The target was a TerB family tellurite resistance protein from Bacillota.

Target sequence: MDFFSKDQSFHTSSKYEPIYQFFNTKYKIGYKDLFLVCAAIGAKNDKRTQPLDQKGREFRSSFFSDKERKLVYSIILNDEEKGKNLESFSNSEFPKVARKLLQEYAEGGMDLLIEKVFKEKWNGHSLDDDHDRYEIDLLKYILADYKEVPF

Starting nanobody binder, numbered sequentially along the chain: QVQLVESGGGLVQAGGSLRLSCAASGLTFSLYFMGWFRQAPGKEREFVAAIDRDGRTAYADSVKGRFTISRDNSKNTQYLQMNSLKPEDTAVYYCAARLPDASLRPEDFDYWGQGTQVTVSS

Modelled complex:
């Protein structure tokens, strides 16, 4: 369990940069914060998606709060493929596996938000900026889905 | 108006140390994510170190173990202690500030100082 013994770089996908920027600009929700929300949603729903790329926003795990670190560990250790197999937690492998897993869950979580929350308000390039309830819509979705998601 | 003012730069021999300071005014310093960037002649501005509101830090790989960022909220000042300096550390060093986020790209920082020259001779 030494994921946080070295600083890790995470990236959002450029595919969803307009959504990350919209939430940041309109609601002052940080890129790290929305990324972790999406990762939690993906993990809760067992939805992983290979990210389009790693050309979005970069952020470092050294800035995760204690709560966020606990969330990250819960996502990694509860994953059925990688998290439950203790033999895959070598010092050299674990950081790579954890970073990949979180980024896949974040992409999958955003896919779910598009499917279940944003729907037609996402046109493939931008969110409909006439709608002003996205933050509330997101919170309602999370509450309906599961209360254990940290948020 | 927000001002970030760097000091402590200068000429130093390889293996030596310098301590940079950045005094901030016109913002609520304790709420800000603070950083140091540097730019060598003919190169892009690059990340050096950052410190969040709670004192958590991150470093570029090229300076890790040699540089230490810190902050004193009572003095509205951040610091960069630079030890074991190398000629490759020669650059203009910039203080930067932003509202909290983990992004370390220069374009995501809202406020910048004018820079202080650090020159490391062999």
């Amino acid at each position: 369990m030494d994921f946080f013994s070295k600083d890790q770089s995470f990236h959002t996908s450029s595919k969803y940069e307009p959504i990350y920027q919209f939430f940041n600009t309109k609601y002052k929700i940080g890129y790290k914060d929305l990324f972790l929300v999406c990762a939690a949603i993906g993990a809760k729903n067992d939805k992983r998606t290979q990210p389009l790329d790693q050309k979005g926003r970069e952020f470092r795990s050294s800035f995760f709060s204690d709560k966020e670190r606990k969330l990250v560990y819960s996502i990694i250790l509860n994953d059925e493929e990688k998290g439950k197999n203790l033999e895959s937690f070598s010092n050299s492998e674990f950081p790579k596996v954890a970073r990949k897993l979180l980024q896949e869950y974040a992409e999958g979580g955003m896919d779910l938000l598009i499917e279940k929350v944003f729907k037609e308000k996402w046109n493939g390039h931008s969110l409909d900026d006439d709608h002003d309830r996205y933050e509330i819509d997101l919170l309602k979705y999370i509450l309906a889905d599961y209360k254990e998601v940290p948020f | 108006q927000v001002q970030l003012v760097e000091s402590g730069g200068g000429l130093v021999q390889a293996g030596g140390s310098l301590r940079l300071s950045c005094a901030a005014s016109g913002l609520t310093f304790s709420l800000y994510f603070m950083g140091w960037f540097r730019q060598a002649p003919g190169k892009e501005r690059e990340f050096v170190a950052a410190i969040d509101r709670d004192g958590r830090t991150a470093y570029a790989d090229s300076v890790k173990g040699r540089f230490t960022i810190s902050r004193d909220n009572s003095k509205n000042t951040q610091y960069l202690q630079m030890n074991s300096l190398k000629p490759e550390d020669t650059a203009v060093y910039y203080c930067a500030a932003r509202l909290p986020d983990a992004s370390l790209r220069p374009e995501d920082f809202d406020y910048w100082g004018q820079g202080t020259q650090v020159t490391v001779s062999s």

All structures and binding effects described here were inferred by computation, not observed in experiments.

## Mutant 1: F33L, R105T, D108Q

The binder's F33, in CDR1, packed against target F63. In CDR3, R105 lay against the like-charged target R57, while D108 formed a salt bridge with it. Together, these mutations were predicted to hurt binding relative to the starting design, the initial parent sequence. No reliable pose emerged. Losing the aromatic ring or the salt bridge may have outweighed any relief from repulsion.

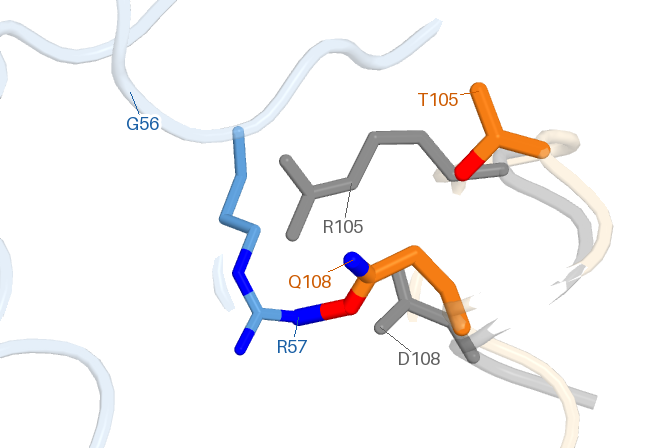
R105T and D108Q near target G56 and R57, with old side chains in gray, new ones in orange and target residues in blue. These views use one predicted model apiece and draw its polar contacts as dashes; some don't hold up in repeat predictions, and the text doesn't count them.

## Mutant 2: D52N, R56E, D101N

In CDR2, D52 and R56 rested on target F63, with R56 also near the positive target R69. In CDR3, D101 touched target G30 and Y31 and hydrogen-bonded to the Y31 backbone. This mutant was a weaker predicted binder than the parent sequence. Its placement was uncertain, and because every mutation altered a charge, none could be singled out.

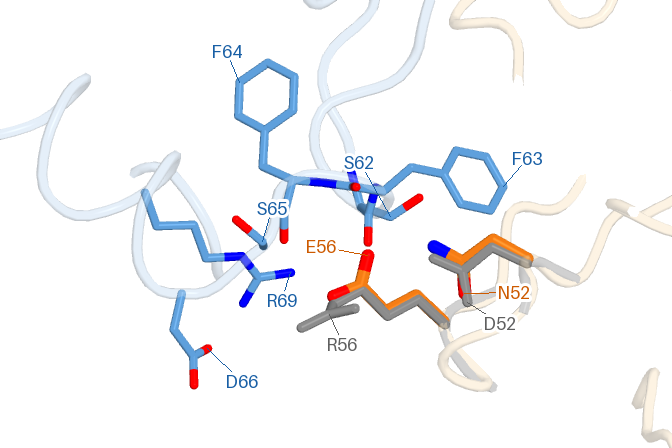
R56E and D52N, overlaid on the parent pose, near target F63, D66 and R69.

## Mutant 3: F33Y, D52S, Y59R

The binder's F33 and D52 both contacted target F63, and Y59 in CDR2 made a backbone hydrogen bond to target R60. Predicted affinity declined, and the model settled on no dependable pose. The changes around F63 may have spoiled its fit, or the new arginine may have been repelled by R60.

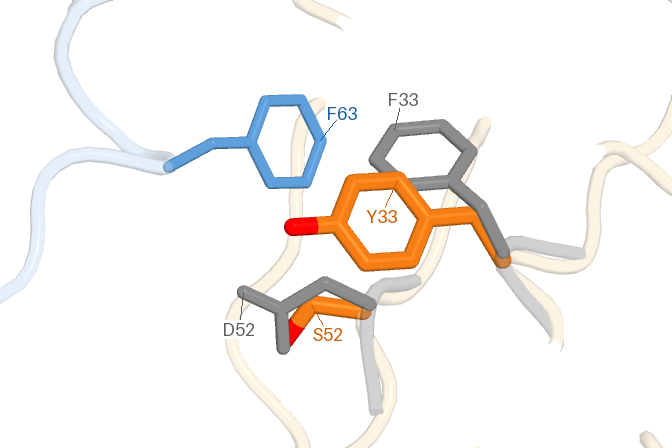
F33Y and D52S, overlaid on the parent pose, beside target F63.

## Mutant 4: D108E

This mutation lengthened the acidic side chain that paired with target R57. It was predicted to hurt binding and left the pose unresolved. Since the charge was unchanged, aspartate's shorter reach probably mattered.

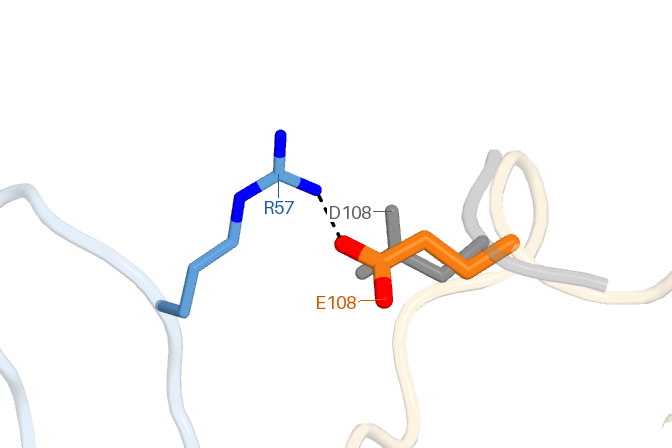
D108E beside target R57.

## Mutant 5: S103T

S103, in CDR3, only grazed target E58 and F59. The S103T mutant was a stronger predicted binder and became the parent sequence. T103 packed against target Y31 and R57, and the binder's D101 gained a hydrogen bond to target N24. Threonine's extra methyl group likely filled space that serine had left open, while keeping the hydroxyl.

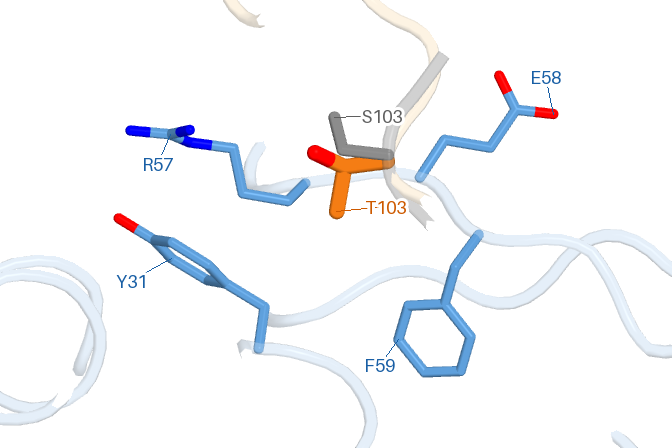
S103T among target Y31, R57, E58 and F59.

## Mutant 6: R56N, A58D, T103V

In CDR2, R56 touched target F63 and A58 touched both R60 and F63, while T103 lay against target Y31 and R57. Predicted affinity fell sharply, with no convincing pose. Crowding a carboxylate into alanine's place beside an aromatic ring could have been costly, as could shortening R56 or removing the T103 hydroxyl.

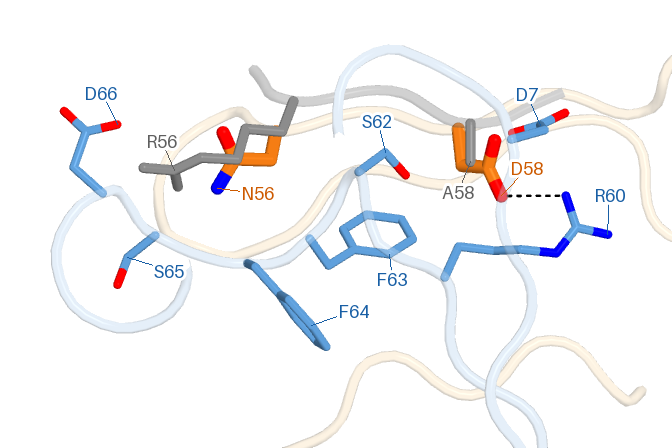
A58D and R56N near target R60, S62 and F63.

## Mutant 7: D101K

The binder's D101 touched target G30 and Y31, with hydrogen bonds to N24 and the Y31 backbone. Reversing its charge was predicted to hurt binding severely. The complex could not be modelled reliably. Lysine cannot accept hydrogen bonds as aspartate does, and it may have been repelled by nearby target K32.

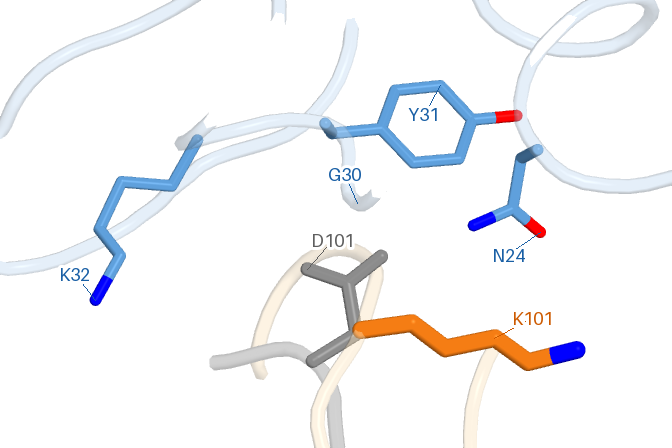
D101K, overlaid on the parent pose, near target N24, G30, Y31 and K32.

## Mutant 8: D101W

Here a large aromatic residue replaced the same aspartate beside target N24, G30 and Y31. The mutant was a much weaker predicted binder, without a trustworthy pose. Together with the lysine result, this suggested that the site suited a compact hydrogen-bond acceptor better than a long or bulky side chain.

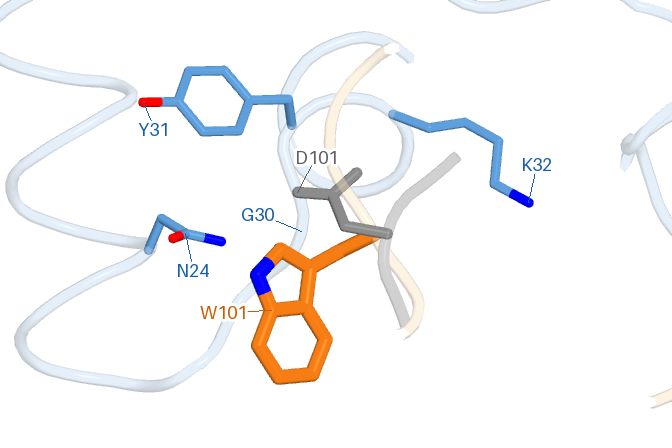
D101W, overlaid on the parent pose, near target N24, G30, Y31 and K32.

## Mutant 9: A50G, D52S, L104I

In CDR2, A50 brushed target F63 and D52 packed against it. L104, in CDR3, rested on target R60 and shared a backbone-to-backbone hydrogen bond with target E58. Predicted affinity dropped steeply, and no clear pose remained. Trimming the side chains around F63 may have loosened its seat, although the effect of L104I could not be separated.

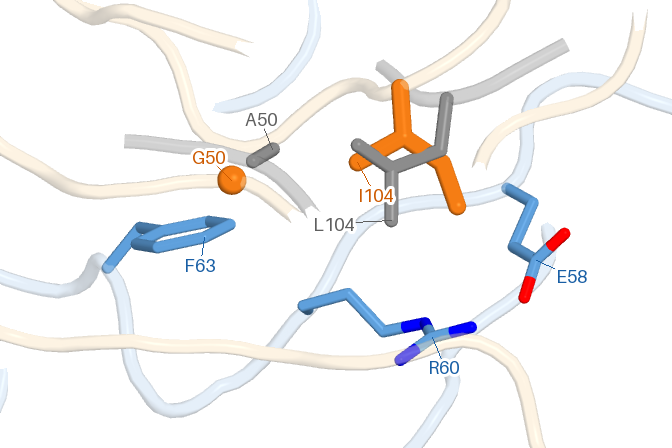
L104I and A50G near target E58, R60 and F63.

## Mutant 10: L104N

This mutation put a polar amide in place of the leucine that contacted target R60 and bonded to the E58 backbone. It was predicted to hurt binding greatly, leaving the binder's position uncertain. Asparagine could in principle have kept the backbone bond, so the likelier loss was hydrophobic packing against the hydrocarbon part of R60.

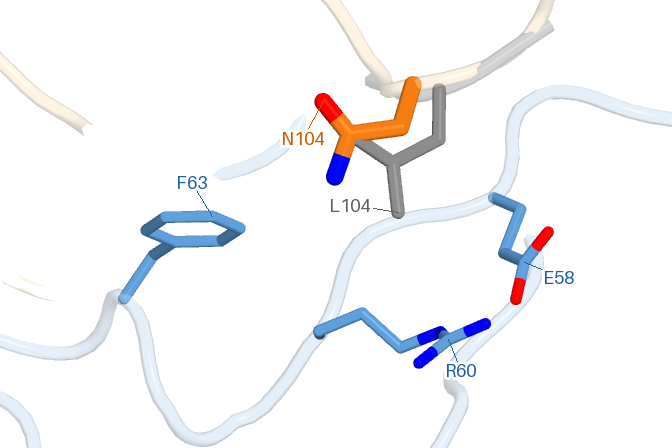
L104N, overlaid on the parent pose, near target E58, R60 and F63.

## Mutant 11: R105N

The binder's R105 lay against target R57, holding positive charges close together. The R105N mutant was a stronger predicted binder and became the parent sequence. N105 still packed on R57 and added a hydrogen bond to the target E58 backbone, while the binder's E107 gained a salt bridge to R57. Relief of repulsion and these new bonds apparently outweighed a loss nearby: D101 gave up its contact with target G30 and its hydrogen bonds to N24 and Y31.

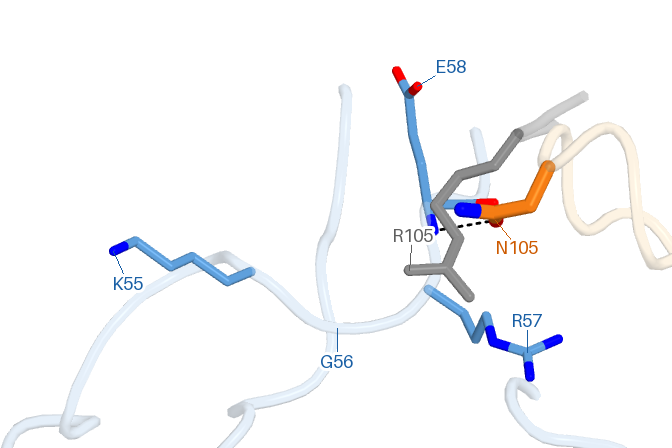
R105N near target K55, G56, R57 and E58.

## Mutant 12: D52G, T57V, L104G

The binder's D52 touched target F63, and T57 in CDR2 made a backbone hydrogen bond to target S62. L104 packed on target E58 and R60 and bonded to the E58 backbone. Predicted affinity declined sharply, with no credible pose. The glycines removed packing surface and probably made both loops more flexible, though valine's share was unknown.

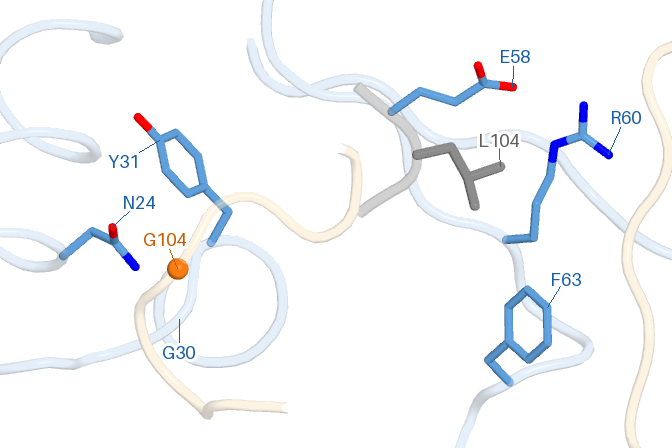
L104G, overlaid on the parent pose, near target E58, R60 and F63.

## Mutant 13: T57D, L99D, L104I

The binder's T57 bonded through the backbone to target S62, L99 in CDR3 had no lasting target contact, and L104 engaged target E58 and R60. The combination was predicted to help binding and became the parent sequence. D57 and I104 kept their predecessors' contacts, D99 made no steady contact, and the binder's R56 gained packing on S62. Such similar contacts did not explain the gain or credit any one mutation, but isoleucine was evidently tolerated at 104.

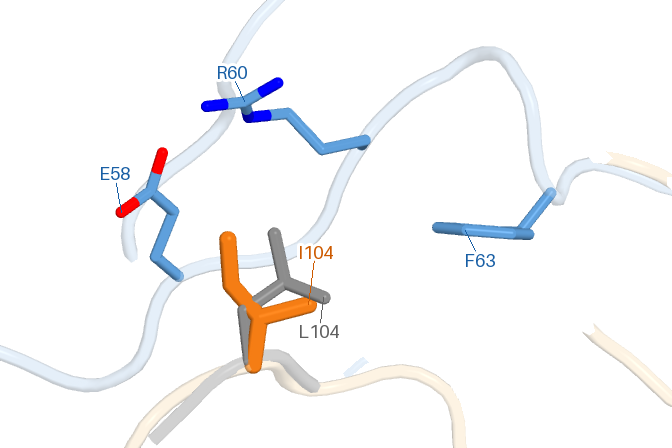
L104I near target E58, R60 and F63.

## Mutant 14: D101K

In this parent sequence, D101 only skimmed target N24, G30, Y31 and K32. The mutant was a weaker predicted binder. K101 made glancing contact with target K28 and G30, and a positive charge near the target's lysines was plausibly unfavorable. The penalty was smaller than in mutant 7, perhaps because D101 no longer had hydrogen bonds to lose.

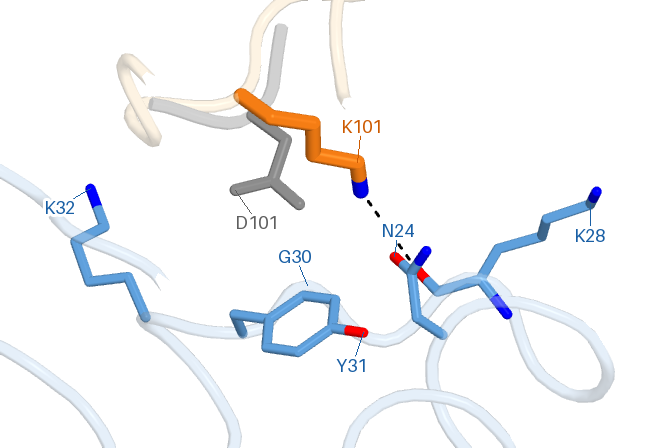
D101K near target N24, K28, G30, Y31 and K32.

## Mutant 15: N105V

The binder's N105 packed on target R57 and hydrogen-bonded to the E58 backbone. With valine, predicted affinity declined. V105 still touched R57 but lacked the hydrogen bond, and the binder's T103 and D108 stopped packing on R57. New contacts, a salt bridge from binder R56 to target D66 and packing of binder A102 on target K32, did not compensate. Asparagine's advantage therefore seemed to involve its amide as well as its neutrality.

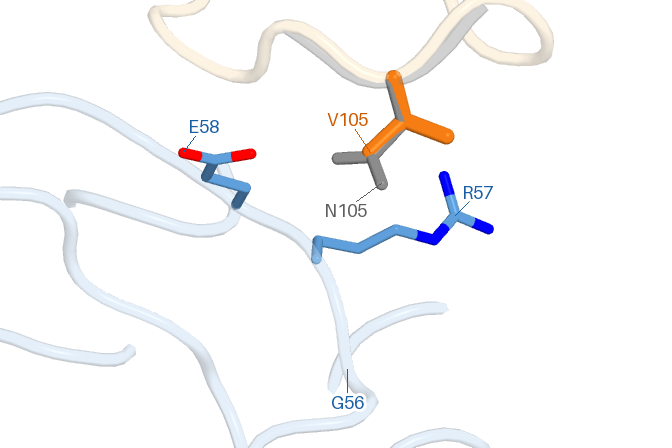
N105V near target G56, R57 and E58.

## Mutant 16: R56H, D57Y, D101T

The binder's R56 packed on target S62 and F63, D57 made a backbone bond to S62, and D101 lightly touched the patch around target Y31. These mutations were predicted to hurt binding. H56 kept only the F63 contact, Y57 retained the backbone bond, and T101 had no steady partner. The binder's A50 lost its packing on F63, while R98 gained a hydrogen bond to target N24 and A102 packed on target K32. Looser packing around S62 and F63 was one possible cause.

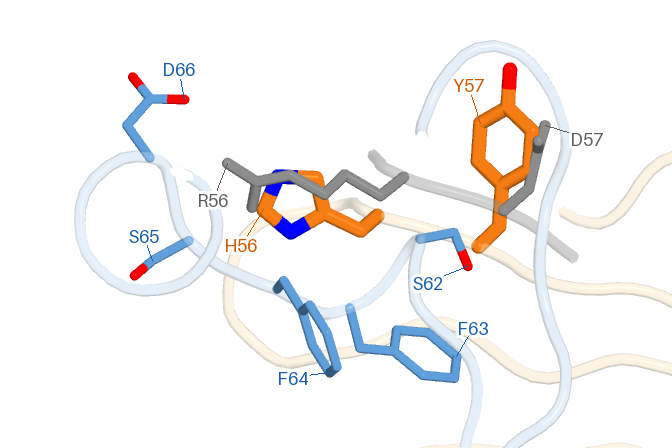
R56H and D57Y near target S62, F63 and D66.

## Mutant 17: R53S

R53, in CDR2, had no persistent contact with the target. The R53S mutant was a much weaker predicted binder and yielded no reliable pose. Direct contacts did not explain this, though the arginine may have supported the loop's shape or the binder's charge balance.

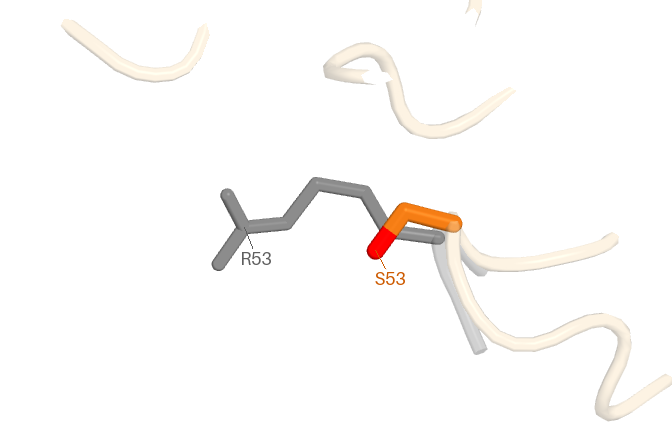
R53S, overlaid on the parent pose, with no target residue close enough to be drawn.

## The final design

The best design was mutant 13, carrying T57D, L99D, S103T, L104I and R105N. Its predicted binding was far better than the starting design's, although confidence in the modelled interface was only moderate.

Final sequence: QVQLVESGGGLVQAGGSLRLSCAASGLTFSLYFMGWFRQAPGKEREFVAAIDRDGRDAYADSVKGRFTISRDNSKNTQYLQMNSLKPEDTAVYYCAARDPDATINPEDFDYWGQGTQVTVSS

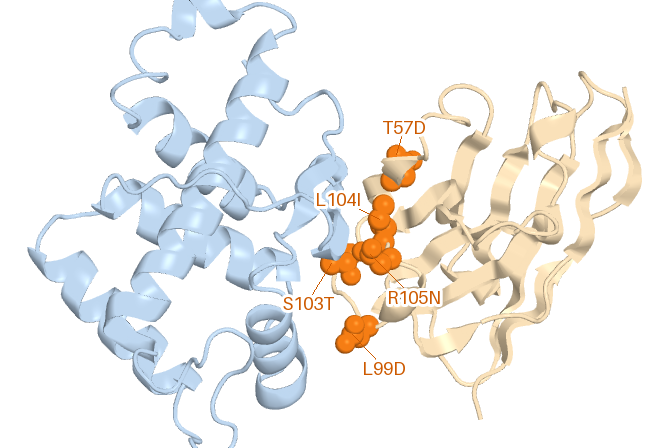
The final complex, with the target in pale blue, the binder in pale orange and side chains that differ from the start as orange spheres.

## What the target wanted

The predictions favored a binder that surrounded target F63 and followed the strand from R57 to R60. The binder's F33, A50, D52, R56, A58 and A102 packed around F63, and A58 and framework F47 touched R60. Every mutant that altered F33, A50, D52, R56 or A58 had weaker predicted binding, though always with other mutations present. Binder positions 57 and 59 made backbone bonds to target S62 and R60, and the bond at 57 survived several different side chains.

In CDR3, the predictions favored threonine at 103 against target Y31 and R57, and a branched hydrophobic residue, leucine or isoleucine, at 104 against target E58 and R60. They preferred a neutral amide at 105, able to bond to the E58 backbone, and the short aspartate at 108 for the salt bridge with R57.

The models argued against lysine or tryptophan at binder position 101, asparagine at 104, arginine or valine at 105, and glutamate at 108. They also favored keeping the binder's R53, even though it made no steady contact with the target.